Scientist: The target is a LAGLIDADG homing endonuclease from Flavobacteriaceae, or possibly one domain of it: MGIKNQRPHLSSLETGWNKFWKDFWSGTKPTIEASWCKTGRINQGLKTKITISINSIISHHRTKFKIGKTGDAYIRGDKKDYRNDYHFMYLLYKSKSSSYVSELEEHYIEKYMKSHPKANQNKRVRAPGKKMYSYDGYYYLYIVCTDE

The starting design is a 93-residue minibinder: MSEKERLLAAAARGEDAGKVLGAAARYLLRARNGEAEKPEPLLDPLFELARSQPEKAREEIERMREMNEDGSEALESLIAFLEFLLRVAEARQ

Where does it sit?

Colleague: Along a helical face of the target bearing Leu13, Trp17, Phe20, Trp21, Phe24 and Trp25, and over a more polar region around Tyr74, Asp78, Arg83 and Tyr135. All structures and outcomes here are computed, and none is confirmed by experiment. Substitutions are in the binder, and the residues they touch belong to the target.

Scientist: Take Leu46Phe + Lys56Gln. Leu46 rests on Trp17, while Lys56 has no stable partner.

Colleague: Predicted affinity falls sharply from the start, and the binder cannot be placed reliably. A ring may be too bulky beside Trp17, though the substitutions are not separated.

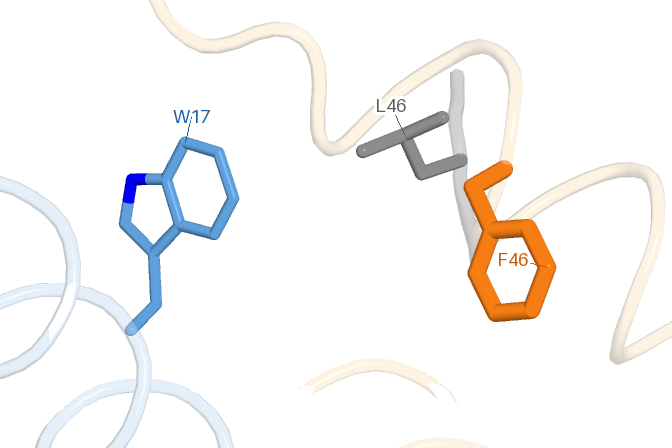
Leu46Phe near Trp17, overlaid on the earlier pose, with the old side chain gray, the new one orange and target residues blue. These views use one predicted model apiece and draw its polar contacts as dashes; some don't hold up in repeat predictions, and the text doesn't count them.

Scientist: What about Asp70Glu? This loop aspartate hydrogen-bonds to Thr70 and forms a salt bridge with Arg76.

Colleague: The modelled interface improves, making this the current lead. Glutamate keeps the Thr70 bond, loses the salt bridge, and hydrogen-bonds to Gly71's backbone and, through its own backbone, to Arg76. Its extra methylene probably lets the loop settle more comfortably.

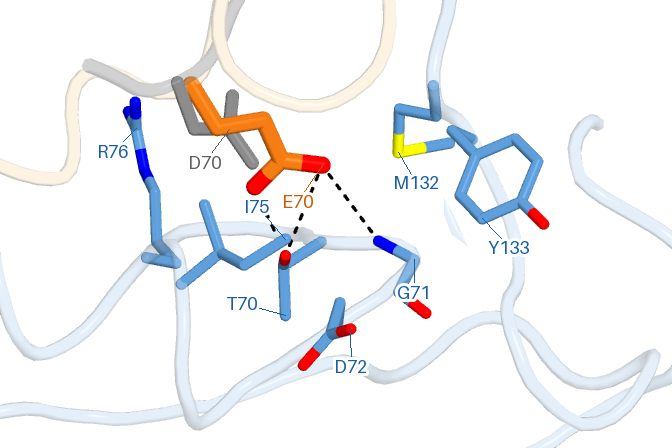
Asp70Glu with the target's Thr70, Gly71 and Arg76.

Scientist: Next is Asn33Val + Leu46Ile, where Asn33 lies against Tyr74 and Leu46 against Trp17.

Colleague: It ranks lower than the current lead. Val33 keeps Tyr74 and adds Lys29, but Ile46 loses Trp17. Branching near the backbone may suit position 46 poorly, though either substitution could be responsible.

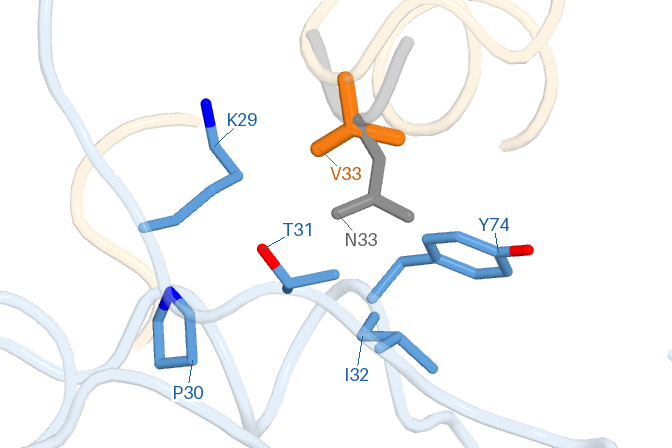
Asn33Val beside the target's Lys29 and Tyr74.

Scientist: And Glu40Phe? That loop glutamate only grazes Trp21.

Colleague: It is predicted to be very harmful, and no dependable pose emerges. The contacts don't explain why, but nearby tryptophans evidently don't guarantee that another ring helps.

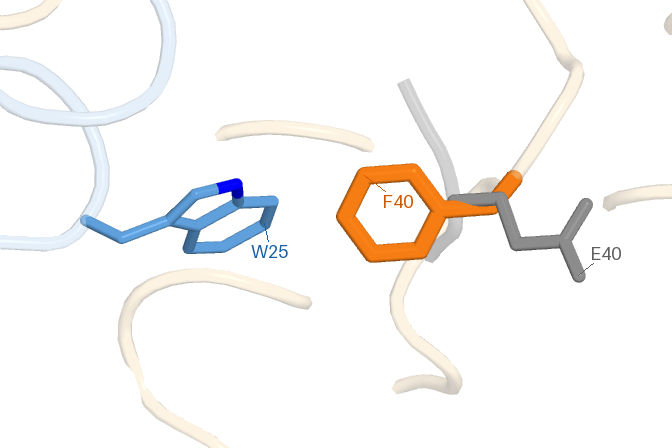
Glu40Phe with the target's Trp25.

Scientist: Consider Leu28Arg + Glu35Thr + Phe47Leu. Leu28 nestles among Trp21, Phe24 and Trp25, Glu35 hydrogen-bonds and packs with Tyr74, and Phe47 covers Leu10 and Leu13.

Colleague: The modelled interface deteriorates badly. Arg28 meets the same rings, Thr35 keeps only the hydrogen bond, and Leu47 loses its partners. Placing a charge among aromatics and uncovering the leucines are both plausible costs.

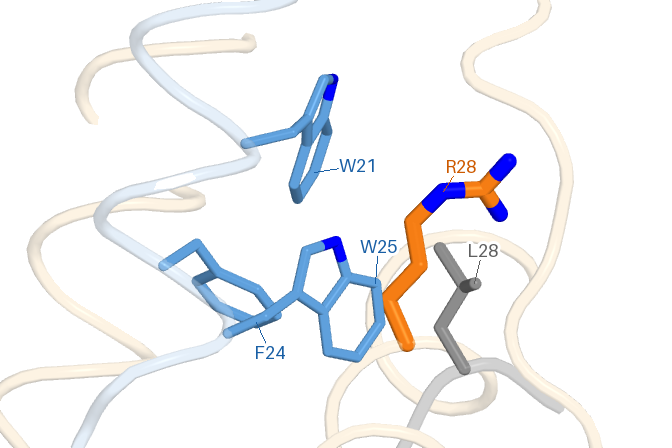
Leu28Arg with the target's Trp21, Phe24 and Trp25.

Scientist: How does Glu35Ile + Leu43Met + Arg63Gln fare? Glu35 bonds to Tyr74, Leu43 touches Leu13, Glu14 and Trp17, and Arg63 has no regular contact.

Colleague: It ranks far lower. Ile35 touches Tyr74 but cannot hydrogen-bond through its side chain, Met43 retains only Trp17, and Gln63 stays unengaged. Either loss could matter.

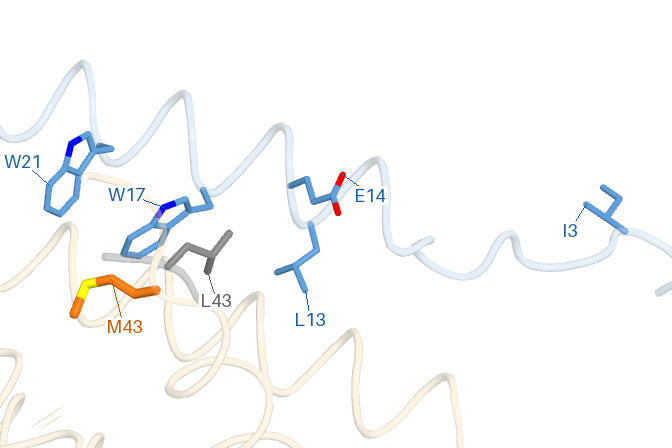
Leu43Met near the target's Leu13, Glu14 and Trp17.

Scientist: Then Phe81Asn. The ring lies across Leu13, Gly16, Trp17 and Phe20.

Colleague: Predicted affinity drops steeply. Asn81 reaches only Phe20, and the binder's Leu43 loses Glu14 and Trp17. Gly16 has no side chain, so it likely leaves a hollow that a ring fills and a small amide cannot.

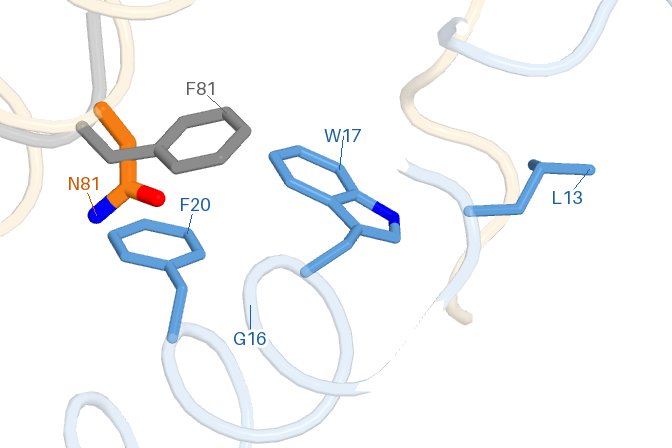
Phe81Asn with the target's Leu13, Gly16, Trp17 and Phe20.

Scientist: What of Arg26Phe + Arg32Pro + Pro39Ile? Arg26 pairs with Asp72 and touches Tyr135. Arg32 pairs with Asp78, bonds to Phe24's backbone and sits near Lys29 and Arg83. Pro39 rests on Trp21 and Trp25.

Colleague: The combination is predicted to be harmless, with no gain, so the current lead stays. The pose shifts: Phe26 keeps Tyr135, Ile39 keeps Trp25, and Pro32 hardly reaches the target. The binder's Arg30 takes over Asp72, which may compensate, as may removing Arg32 from positive neighbors.

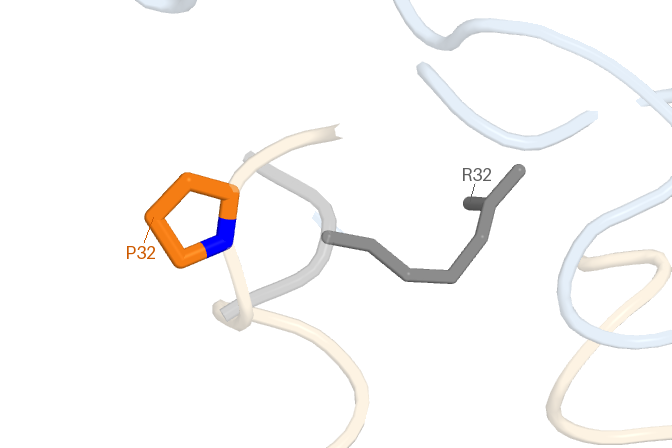
Arg32Pro, with the old binder overlaid on the new pose and no target residue near enough to draw.

Scientist: Now Leu43Ala alone, at the position touching Leu13, Glu14 and Trp17.

Colleague: This design is predicted to impair binding. Alanine reaches none of them, and the binder's Leu46 also slips off Trp17. A methyl group seems too small to cover this patch.

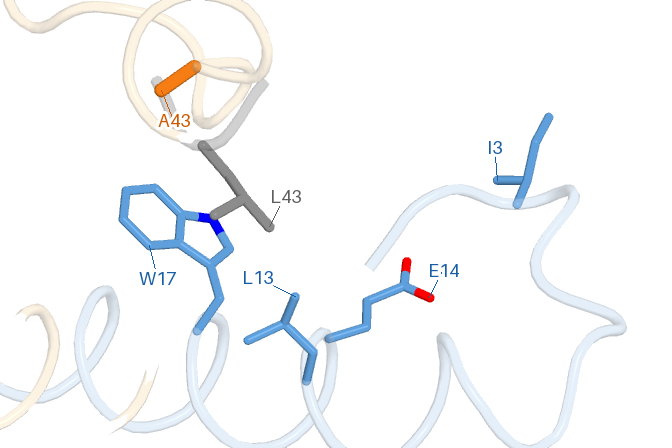
Leu43Ala with the target's Leu13, Glu14 and Trp17.

Scientist: And Glu73Asp? Glu73 lies against Lys80 and Arg83, and its backbone bonds to Asp78.

Colleague: Predicted affinity falls. Asp73 forms a salt bridge with Arg83 but loses Lys80 and the backbone bonding. With the charge unchanged, reach probably matters, and aspartate is also less comfortable in a helix.

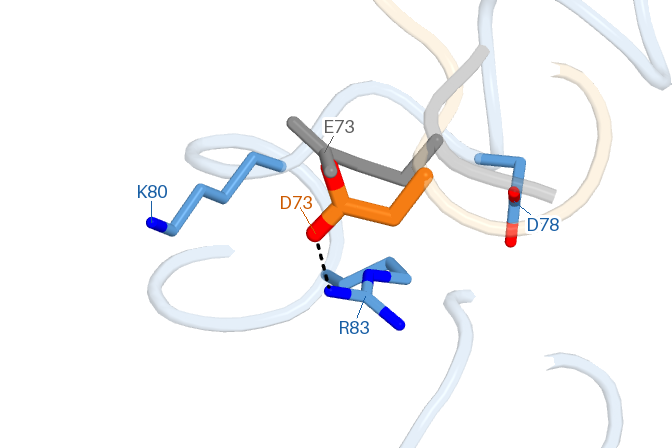
Glu73Asp with the target's Asp78, Lys80 and Arg83.

Scientist: Take Gly22Ser + Lys38Asp + Phe84Glu. Gly22 has no stable contact, Lys38 leans on Trp25, and Phe84 on Ser12 and Leu13.

Colleague: It ranks about level with the current lead, which stands. Ser22 gains Tyr135, Asp38 leaves Trp25, and Glu84 still touches Leu13. Position 84 may be exposed enough to accept a charge, or gains may mask losses.

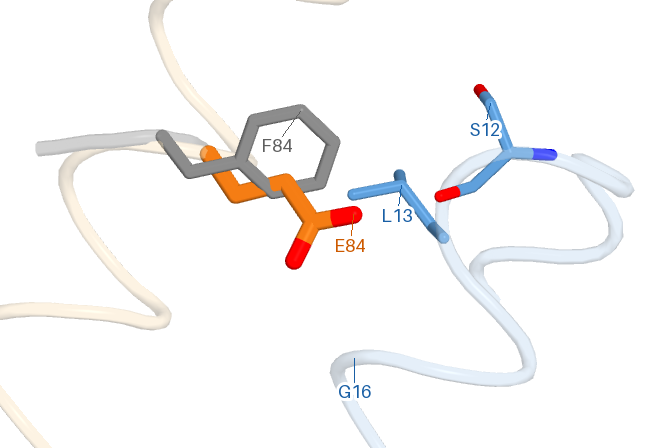
Phe84Glu with the target's Ser12, Leu13 and Gly16.

Scientist: What happens with Leu29Ile + Arg30Asp + Leu46Val? Leu29 meets Phe24 and Ile75, Arg30 meets Tyr74, and Leu46 meets Trp17.

Colleague: The design ranks much lower, and its placement is uncertain. Every design replacing Leu46 has lost ground, which suggests leucine's shape matters there, but each carries other substitutions too.

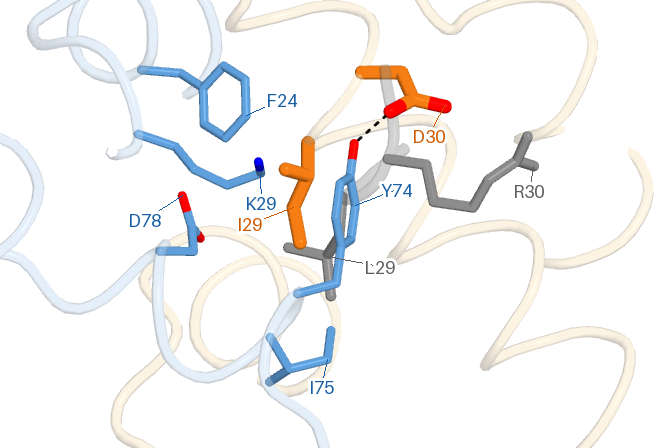
Leu29Ile and Arg30Asp near the target's Phe24, Tyr74 and Ile75.

Scientist: Next, Asn33Ala + Arg92Gln. Asn33 touches Tyr74, and Arg92 just brushes Leu10.

Colleague: The pair is predicted to be helpful and becomes the current lead. Ala33 keeps Tyr74, and Gln92 settles against Pro8. Alanine favors helices, and glutamine removes a positive charge near the target's Arg7, so either could contribute.

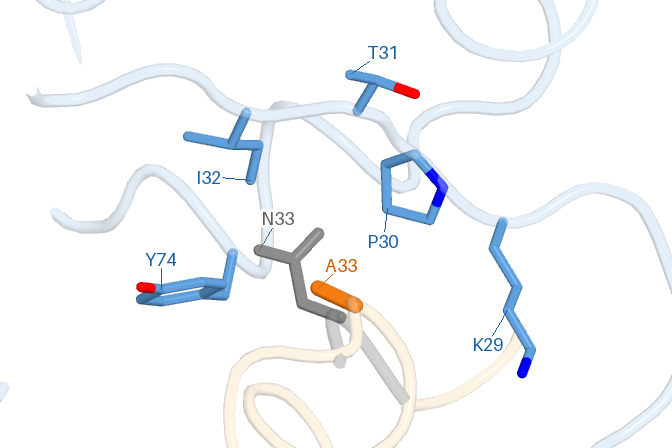
Asn33Ala beside the target's Lys29 and Tyr74.

Scientist: How about Glu70His + Gly71Glu + Ser72Asn? Glu70 contacts Arg76, Gly71 skims Asp78, Lys79 and Lys80, and Ser72 touches Ile75 and hydrogen-bonds to Asp78.

Colleague: Predicted affinity falls a long way. His70 disengages, and Asn72 trades the Asp78 bond for one to Ile75's backbone. Glu71 pairs with Lys79 but approaches the like-charged Asp81. The loop may also need glycine's flexibility, though no substitution is isolated.

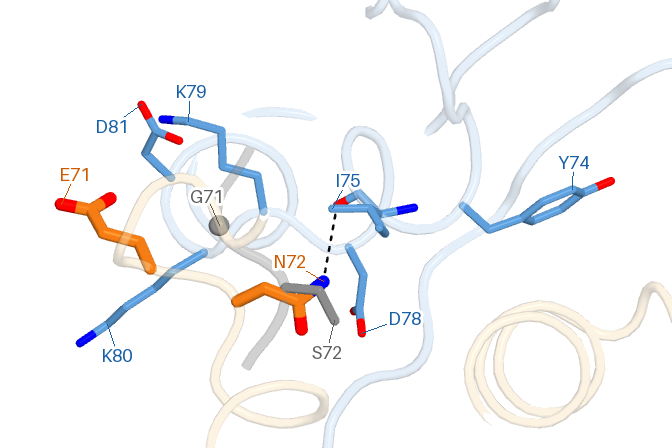
Gly71Glu and Ser72Asn with the target's Ile75, Asp78, Lys79 and Asp81.

Scientist: And Leu43Gly? Leucine still covers Leu13, Glu14 and Trp17 in the current lead.

Colleague: The modelled interface deteriorates. Glycine loses those contacts, as alanine did, and may loosen the helix. Since the methionine design also covered less, leucine's size and shape appear to fit this spot.

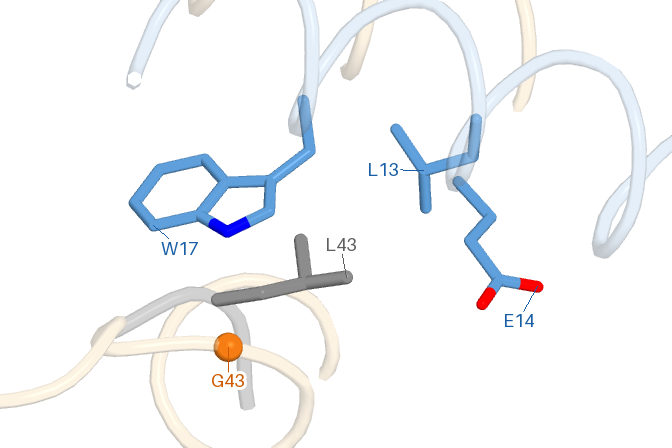
Leu43Gly with the target's Leu13, Glu14 and Trp17.

Scientist: Consider Arg26His + Glu35Asp + Lys38Pro. Arg26 pairs with Asp72 and Asp136 and touches Tyr135, Glu35 rests on Tyr74, and Lys38 on Trp21 and Trp25.

Colleague: This design is predicted to improve binding and becomes the current lead. His26 hydrogen-bonds to Asp72 and packs against Tyr74 and Tyr135. Asp35 restores a hydrogen bond to Tyr74, and Pro38 lies on Trp25. A ring between tyrosines and a stiffer loop could both help, but the credit cannot be divided.

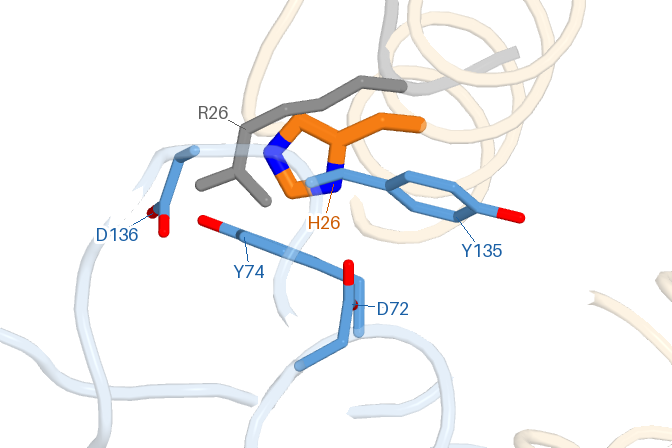
Arg26His with the target's Asp72, Tyr74, Tyr135 and Asp136.

Scientist: What about Asp35Ser, replacing the aspartate bonded to Tyr74?

Colleague: It ranks lower. Serine still bonds and packs with Tyr74, so those contacts don't explain the drop. Threonine and isoleucine here also appeared in weaker-ranking designs, hinting that the negative charge matters.

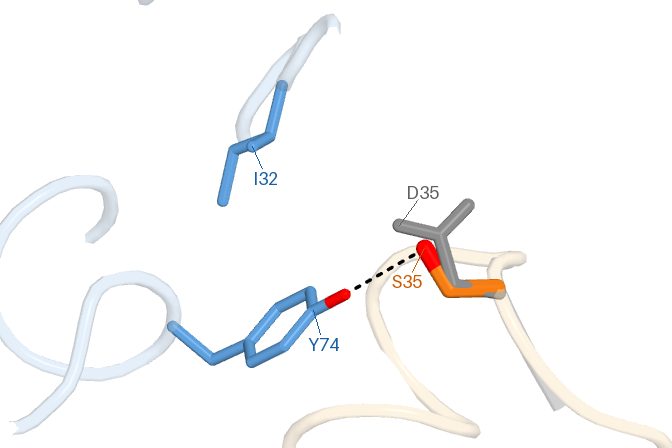
Asp35Ser with the target's Ile32 and Tyr74.

Scientist: Which design comes out best overall?

Colleague: The one carrying Arg26His + Asn33Ala + Glu35Asp + Lys38Pro + Asp70Glu + Arg92Gln. It ranks far above the start, with a confidently predicted interface. Its sequence is: MSEKERLLAAAARGEDAGKVLGAAAHYLLRARAGDAEPPEPLLDPLFELARSQPEKAREEIERMREMNEEGSEALESLIAFLEFLLRVAEAQQ

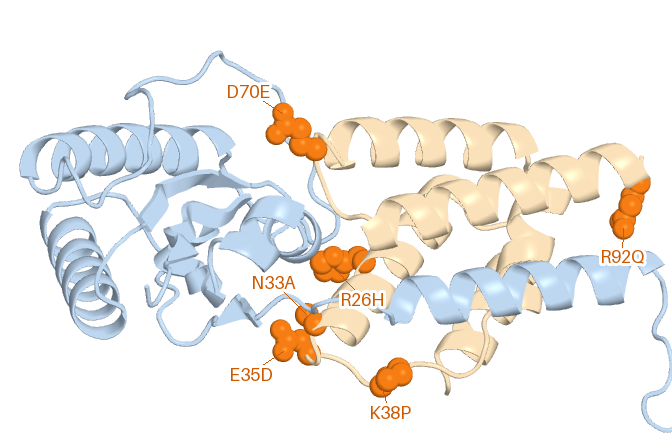
The final complex, with the target pale blue, the binder pale orange and side chains differing from the start as orange spheres.

Scientist: So what does this target want from a binder?

Colleague: The predictions favor close hydrophobic cover of its aromatic helix, most clearly from the binder's Phe81 over Gly16, Trp17 and Phe20, and Leu43 against Leu13 and Trp17. Keeping Leu28, Leu46 and Phe47 looks prudent, though that rests on combined substitutions.

Around the polar region, they favor glutamate over aspartate at binder positions 70 and 73, which in the final model pair with the target's Lys79, Lys80 and Arg83. They also favor an acid at 35, beside Tyr74. His26, Ala33, Pro38 and Gln92 are supported only within their combinations, while positions 32 and 84 appear more tolerant.

They disfavor shrinking the hydrophobic anchors, putting phenylalanine at 40, and replacing the Glu70, Gly71 and Ser72 stretch wholesale. A new salt bridge alone is no assurance of better predicted binding.